# Nanobody edits against a SixA phosphatase family protein

The target, a SixA phosphatase family protein from Flavihumibacter: MRQFFPFLILLSILSITSCTQKYFIVRHAEKAQPSDGIVMNTPNDPPLSAAGNQRALALKERLSAEKIDAIFSTNTVRTLSTAAGVAADKKLEVQQYAKVDSSLITKLRSQKGNVLIVGHSNTVDDLVNGLMGKEEFKDLPDTAYDNLFIVLVKGKRLTFLREKFGQPSQ

The starting nanobody (VHH): EVQLVESGGGLVQPGRSLTLSCAASGFTFEDNFVGWYRQAPGKQRELVAAIIGIVTRYADSVKGRFTISRDNAKNSIYLQMNSLRPEDTALYYCAARSSATGKAYWGQGTQVTVSS

All structures and binding outcomes here were computed rather than measured. Numbering is sequential along each chain and follows no antibody scheme.

The site combined target loops bearing Val39, Met40, Asp45 and Asn75 with a largely nonpolar helical surface from Val77 to Ala88. The binder's CDR2 lay along that surface and reached Asp45 and Asn75, while CDR1, CDR3 and framework residues gathered around target Met40. The starting design served as the first running best.

## Trial 1: G53L

For the G53L variant, the predicted strength of binding persisted, and the edit was not kept. Binder Gly53 in CDR2 had no stable target contact, whereas leucine rested against target Ala84 and Ala88. Leucine suits such small nonpolar residues, but the added packing brought no clear benefit.

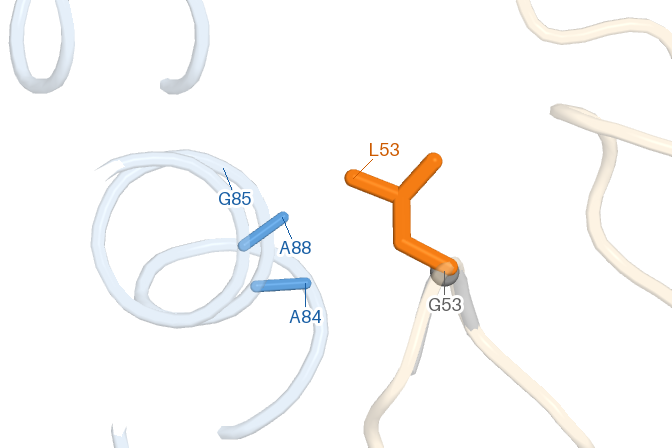
G53L, with the old side chain in gray, the new one in orange, and target Ala84, Gly85 and Ala88 in blue. These views use one predicted model apiece and draw its polar contacts as dashes; some don't hold up in repeat predictions, and the text doesn't count them.

## Trial 2: R57H

With R57H, the modelled affinity held steady, so arginine stayed. Binder Arg57 in CDR2 formed a salt bridge with target Asp45 and lay against Asn75, Thr76 and Leu80. Histidine kept that packing, added target Val77, and hydrogen-bonded to Asp45 and Asn75, which probably compensated for the salt bridge.

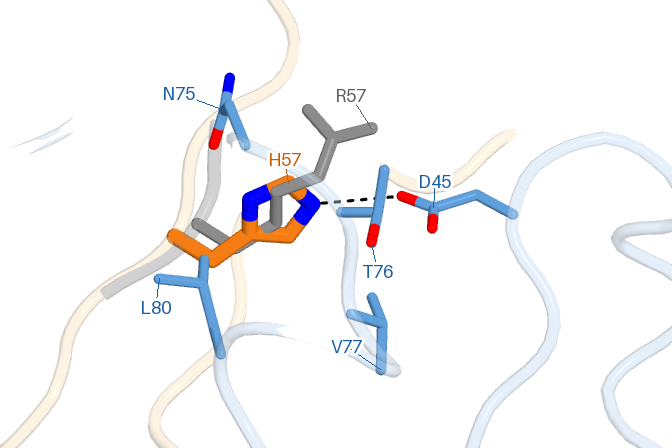
R57H with target Asp45, Asn75, Thr76, Val77 and Leu80.

## Trial 3: F33V

The F33V binder was predicted to underperform the running best and was set aside. Binder Phe33 in CDR1 contacted target Met40 and Val77. Valine made no lasting contact, presumably because it was too short. A new contact between binder Val55 and target Val94 did not make up the difference.

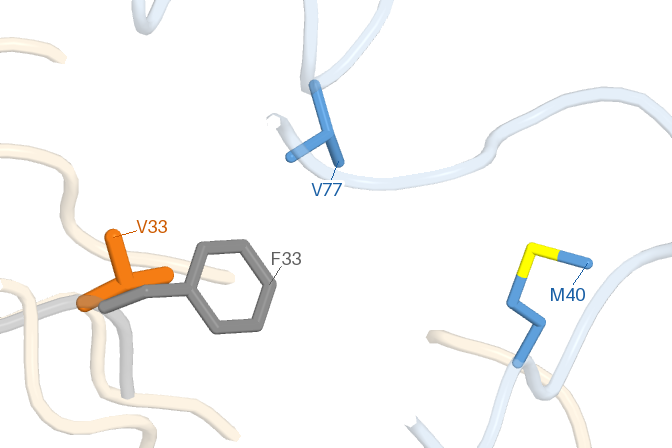
F33V with target Met40 and Val77.

## Trial 4: R57S

With R57S, affinity was expected to decrease sharply, and the edit was dropped. Serine hydrogen-bonded to target Asn75 but lost arginine's packing and its salt bridge to Asp45, suggesting that a small polar group was insufficient here. Elsewhere, binder Val55 met target Val94 and binder Lys63 hydrogen-bonded to target Gln96.

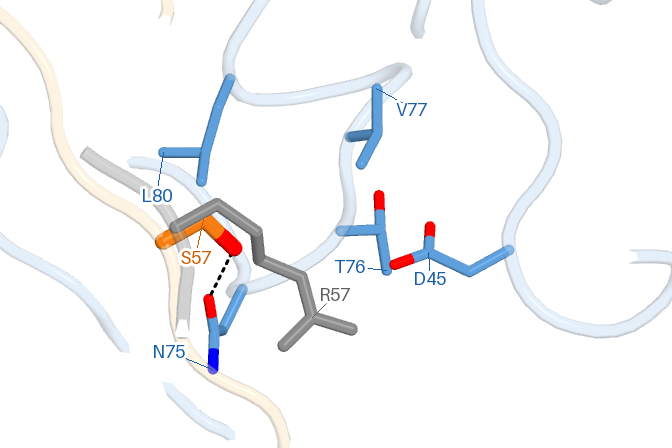
R57S with target Asp45, Asn75, Thr76, Val77 and Leu80.

## Trial 5: T56Y

The prediction for T56Y was an improvement, making this variant the running best. At this CDR2 position, threonine and tyrosine alike only grazed target Leu80 and Gln96. Binder Lys63 gained a hydrogen bond to target Gln96, while binder Phe33 lost contact with target Met40. These contacts did not clearly explain the gain.

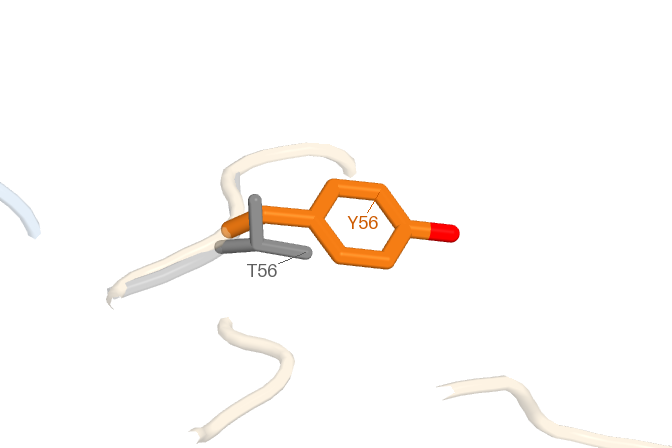
T56Y, with no target residue near enough to be drawn.

## Trial 6: I52S/R57H/Y58H

For I52S/R57H/Y58H, the computed strength of binding shrank greatly, and none of the edits was kept. Previously, binder Ile52 had contacted target Val77 and Ser81, binder Arg57 had paired with target Asp45, and the backbone of binder Tyr58 had hydrogen-bonded to target Asn75. The variant could not be placed reliably. R57H alone had been tolerated, which cast suspicion on the other CDR2 edits or on the combination.

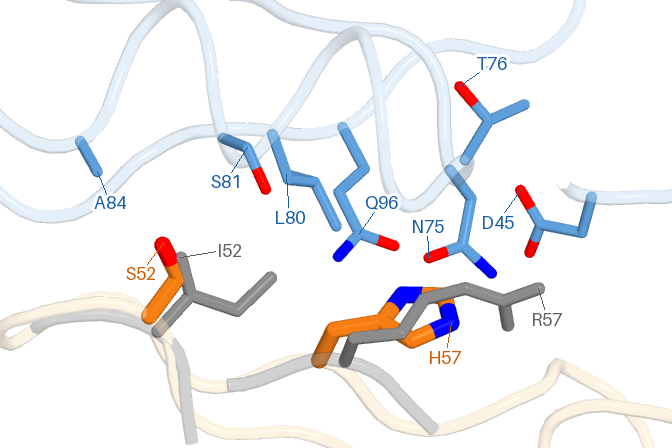
R57H and I52S with target Asp45, Asn75, Thr76, Leu80, Ser81, Ala84 and Gln96.

## Trial 7: F33K

For the F33K variant, predicted affinity declined steeply, so phenylalanine stayed. Binder Phe33 had rested on target Val77. With lysine, the nanobody sat differently, and the new side chain lay against target Leu140, Pro141 and Thr143, hydrogen-bonding to Thr143 and the Ser121 backbone. A charge was probably unwelcome in the original nonpolar patch.

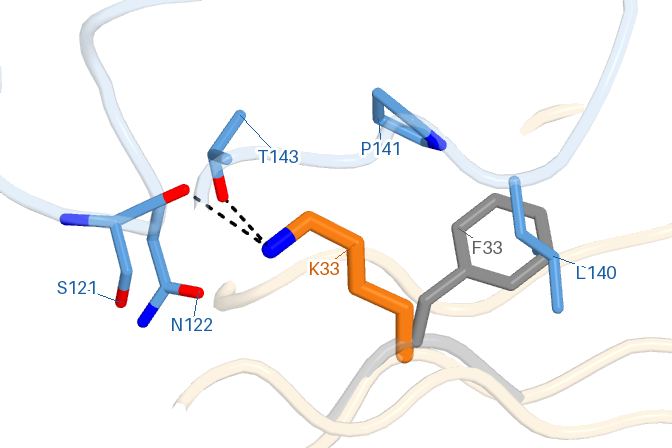
F33K with target Ser121, Asn122, Leu140, Pro141 and Thr143, the earlier binder overlaid on the variant's pose.

## Trial 8: I54V/A95Y/A104F

In the model, I54V/A95Y/A104F underperformed the running best and was discarded. Binder Val54 retained isoleucine's contacts with target Ala87 and Ala88. In CDR3, Tyr95 brushed target Ile38 where alanine had made no stable contact, and Phe104 leaned on Ile38 where alanine had met Met40.

Binder Tyr37 and Trp106 also lost target Met40, although binder Arg45 gained a backbone hydrogen bond with target Asn41. The added bulk may have disturbed packing around Met40, but no edit was tested alone.

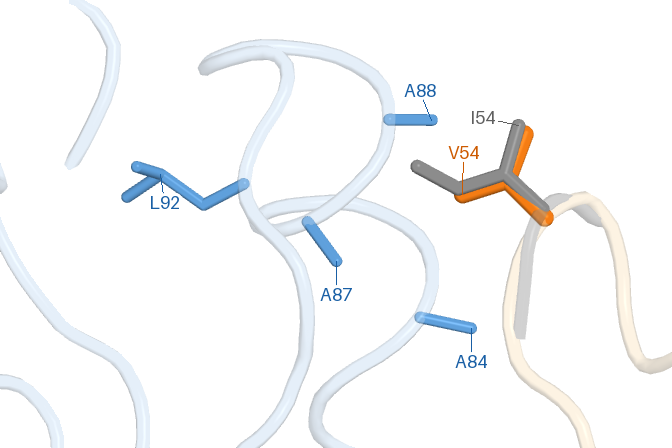
I54V with target Ala84, Ala87, Ala88 and Leu92.

## Trial 9: S99T

With S99T, affinity was expected to stay put, and serine remained. In the running best, Ser99 of CDR3 only skimmed target Asn53. Threonine packed against Asn53 and made a backbone hydrogen bond with it, apparently adding too little to matter.

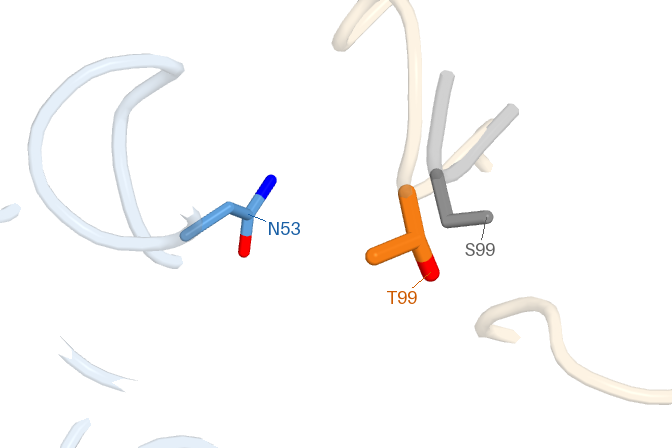
S99T with target Asn53.

## Trial 10: I52L/V55Y/A104K

The prediction for I52L/V55Y/A104K was a large decline from the running best, which stood. Binder Ile52 had contacted target Val77 and Ser81, binder Val55 had met target Leu80, Ala84 and Val94, and binder Ala104 had touched target Met40. No trustworthy arrangement emerged for the variant. Crowding at the helix or a charge beside Met40 could have contributed, but the effects were inseparable.

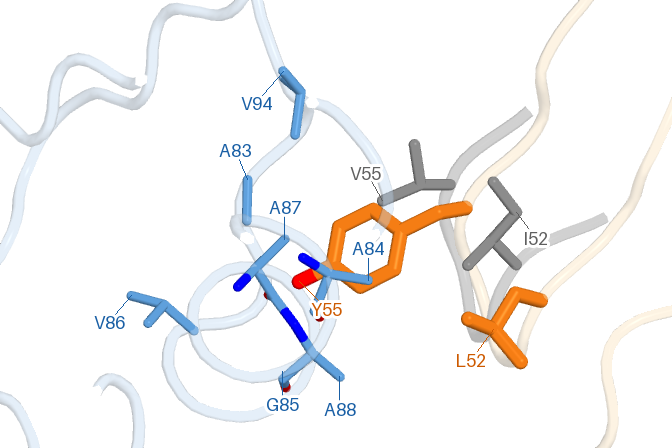
V55Y and I52L, overlaid on the earlier design's pose, with target Ala83 through Ala88 and Val94.

## Trial 11: R57T

For the R57T variant, the predicted strength of binding shrank, and arginine was retained. Threonine hydrogen-bonded to target Asn75 and kept contact with Leu80, but lost the Asp45 salt bridge and the remaining packing. Hydrogen bonds from binder Asp60 to target Asn75 and from binder Lys63 to target Gln96 also disappeared. The Leu80 contact may explain why this decline was milder than serine's.

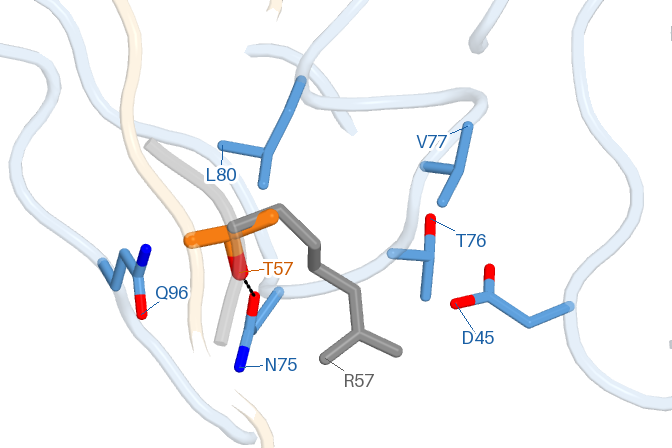
R57T with target Asp45, Asn75, Thr76, Val77, Leu80 and Gln96.

## Trial 12: I54F/R57N/A104I

With I54F/R57N/A104I, computed affinity declined severely, and the edits were dropped. They enlarged the binder residues facing target Ala87, Ala88 and Met40, and removed the positive charge that paired with target Asp45. The variant's placement was too uncertain to reveal new contacts, and no single edit could be blamed.

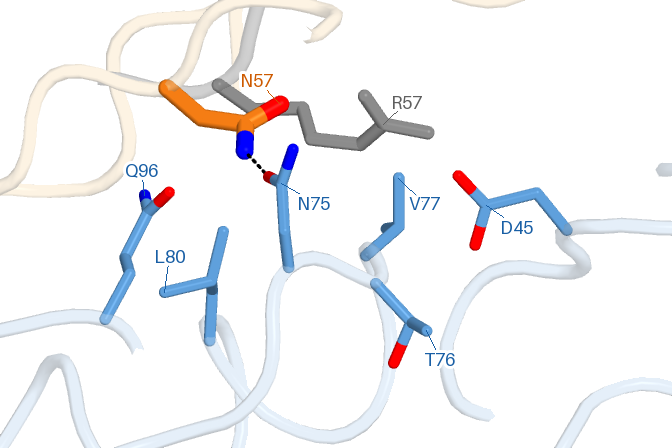
R57N with target Asp45, Asn75, Thr76, Val77, Leu80 and Gln96.

## Trial 13: I52F

The I52F binder was predicted to fall far short of the running best and was not kept. Phenylalanine preserved isoleucine's contact with target Ser81 but exchanged Val77 for Leu80, while binder Phe33 regained target Met40. The ring may have fitted poorly against the helix, though the contacts alone did not explain so large a loss.

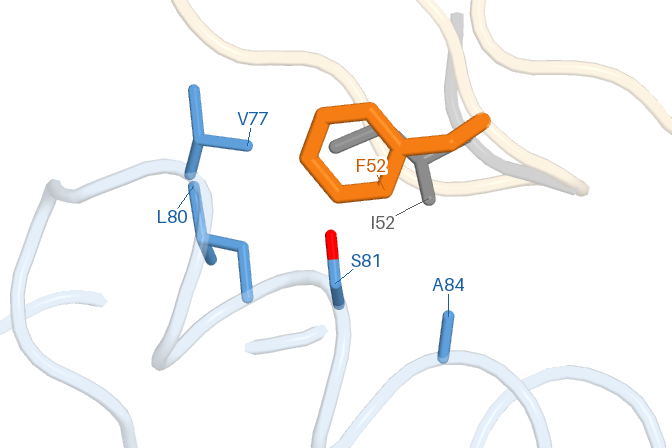
I52F with target Val77, Leu80, Ser81 and Ala84.

## Trial 14: F33L/G53L/Y56T

With F33L/G53L/Y56T, affinity was expected to increase, and this became the running best. Binder Leu33 reached target Met40 as well as Val77, where phenylalanine had held only Val77. Binder Leu53, unlike glycine, covered target Ala84 and Ala88, while position 56 still only grazed target Leu80 and Gln96. Binder Ile52 gained target Ala84, and binder Ser99 gained packing and a backbone hydrogen bond with target Asn53. Binder Asp60 lost its bond to target Asn75.

Because Y56T restored the starting residue, this design differed from the Trial 1 variant only by F33L. That comparison suggested that binder Leu33 helped, at least alongside Leu53.

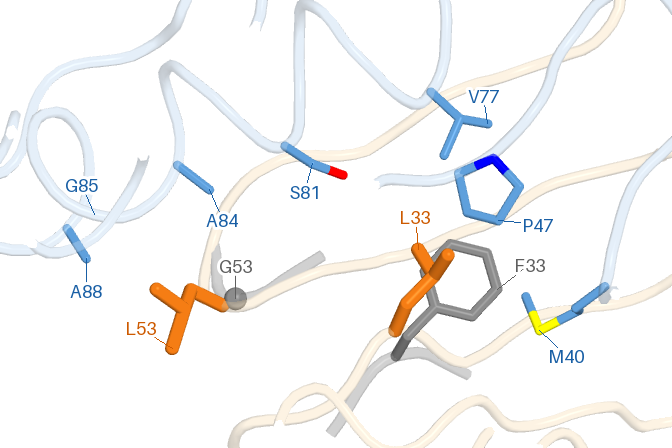
F33L and G53L with target Met40, Pro47, Val77, Ser81, Ala84, Gly85 and Ala88.

## Trial 15: R57D

The prediction for R57D was a steep decline, leaving the running best unchanged. Binder Arg57 had paired with target Asp45, hydrogen-bonded to the Asn75 backbone, and lain against Asn75, Thr76 and Leu80. The aspartate variant yielded no dependable complex. Its short, negative side chain would probably forfeit that packing and repel Asp45.

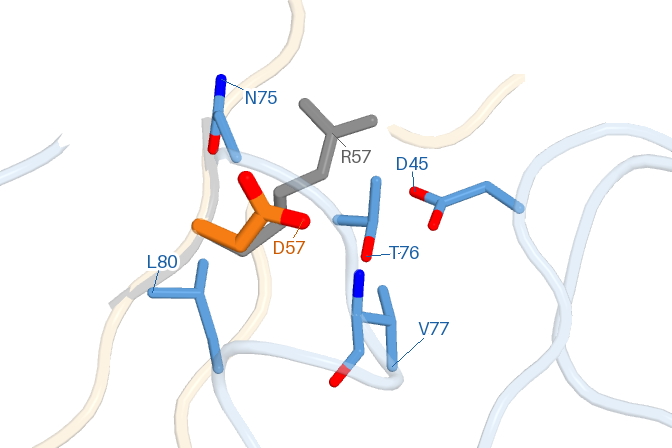
R57D, overlaid on the earlier design's pose, with target Asp45, Asn75, Thr76, Val77 and Leu80.

## Trial 16: A104G

For the A104G variant, the modelled strength of binding grew, and the edit was carried forward. Binder Ala104 in CDR3 had by now settled against target Ile38, whereas glycine merely brushed Val39. Binder Arg97 moved its hydrogen bond from the backbone of target Leu48 to that of Val39. Removing the methyl group may have given CDR3 the room or flexibility to fit this loop better.

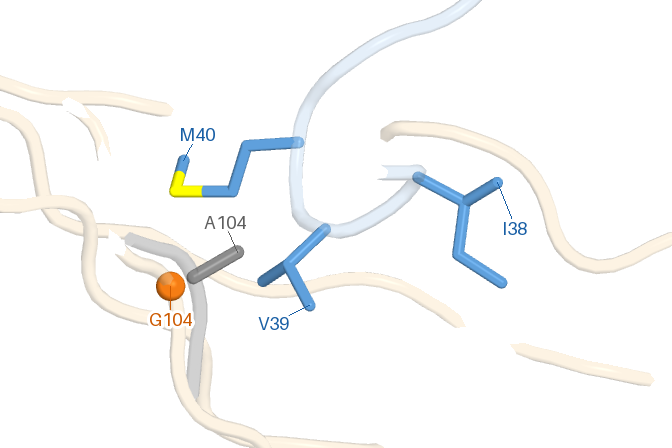
A104G with target Ile38, Val39 and Met40.

## Trial 17: Y105V

With Y105V, predicted affinity held steady, and tyrosine stayed. Both side chains at this CDR3 position made only glancing contact with target Val39, so the ring probably contributed little to the interface.

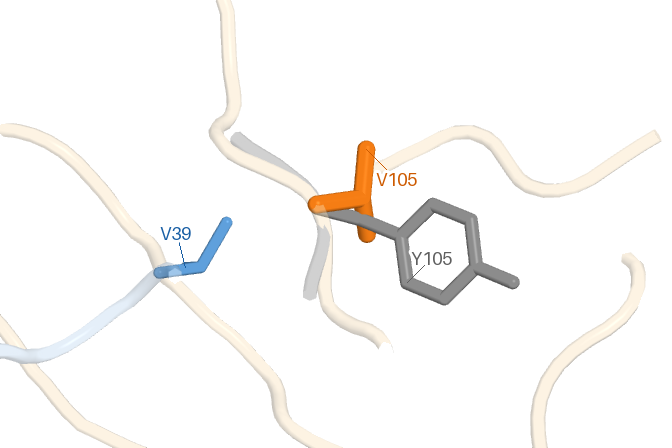
Y105V with target Val39.

## Trial 18: T101V

The T101V binder was predicted to perform like the running best and was not adopted. Threonine and the similarly shaped valine each scarcely reached target Ala50, suggesting that the hydroxyl at this CDR3 position mattered little.

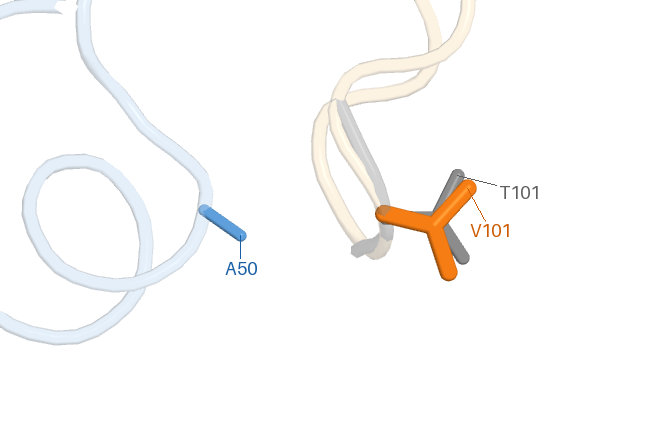
T101V with target Ala50.

## The overall best: F33L/G53L/A104G

The best design, predicted to bind far better than the start: EVQLVESGGGLVQPGRSLTLSCAASGFTFEDNLVGWYRQAPGKQRELVAAIILIVTRYADSVKGRFTISRDNAKNSIYLQMNSLRPEDTALYYCAARSSATGKGYWGQGTQVTVSS

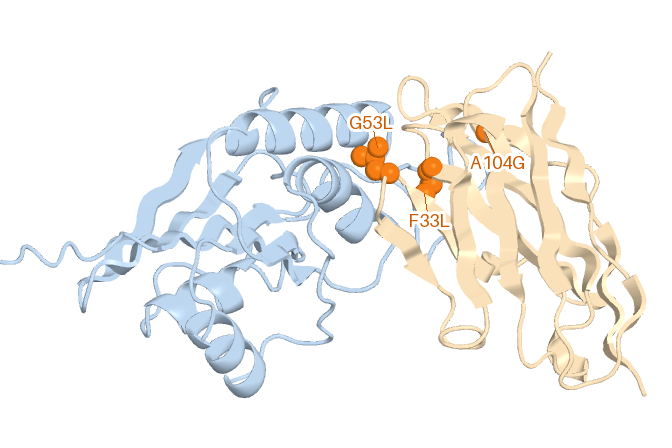
The whole final complex, with the target in pale blue, the binder in pale orange, and side chains that differ from the start as orange spheres.

## What this target wants from a binder

The predictions favored aliphatic binder residues along the target helix, with Ile52, Ile54 and Val55 joined by Leu53, which was neutral alone. At binder position 33, they favored leucine, nonpolar and long enough to span target Met40 and Val77. At position 57, they favored a side chain able both to bond with target Asp45 and to pack around Asn75, Thr76 and Leu80, as arginine and histidine did.

Around target Val39 and Met40, binder Tyr37, Ala95, Arg97 and Trp106 carried the modelled interface, and glycine was preferred to alanine at position 104. Binder Ser99 and Lys63 added hydrogen bonds to target Asn53 and Gln96, respectively, while the edits tried at binder positions 99, 101 and 105 made little difference.

The predictions disfavored valine or lysine at binder position 33, phenylalanine at 52, and serine, threonine or aspartate at 57. Larger residues at 104 appeared only in unfavorable combinations, so the case against them remained tentative.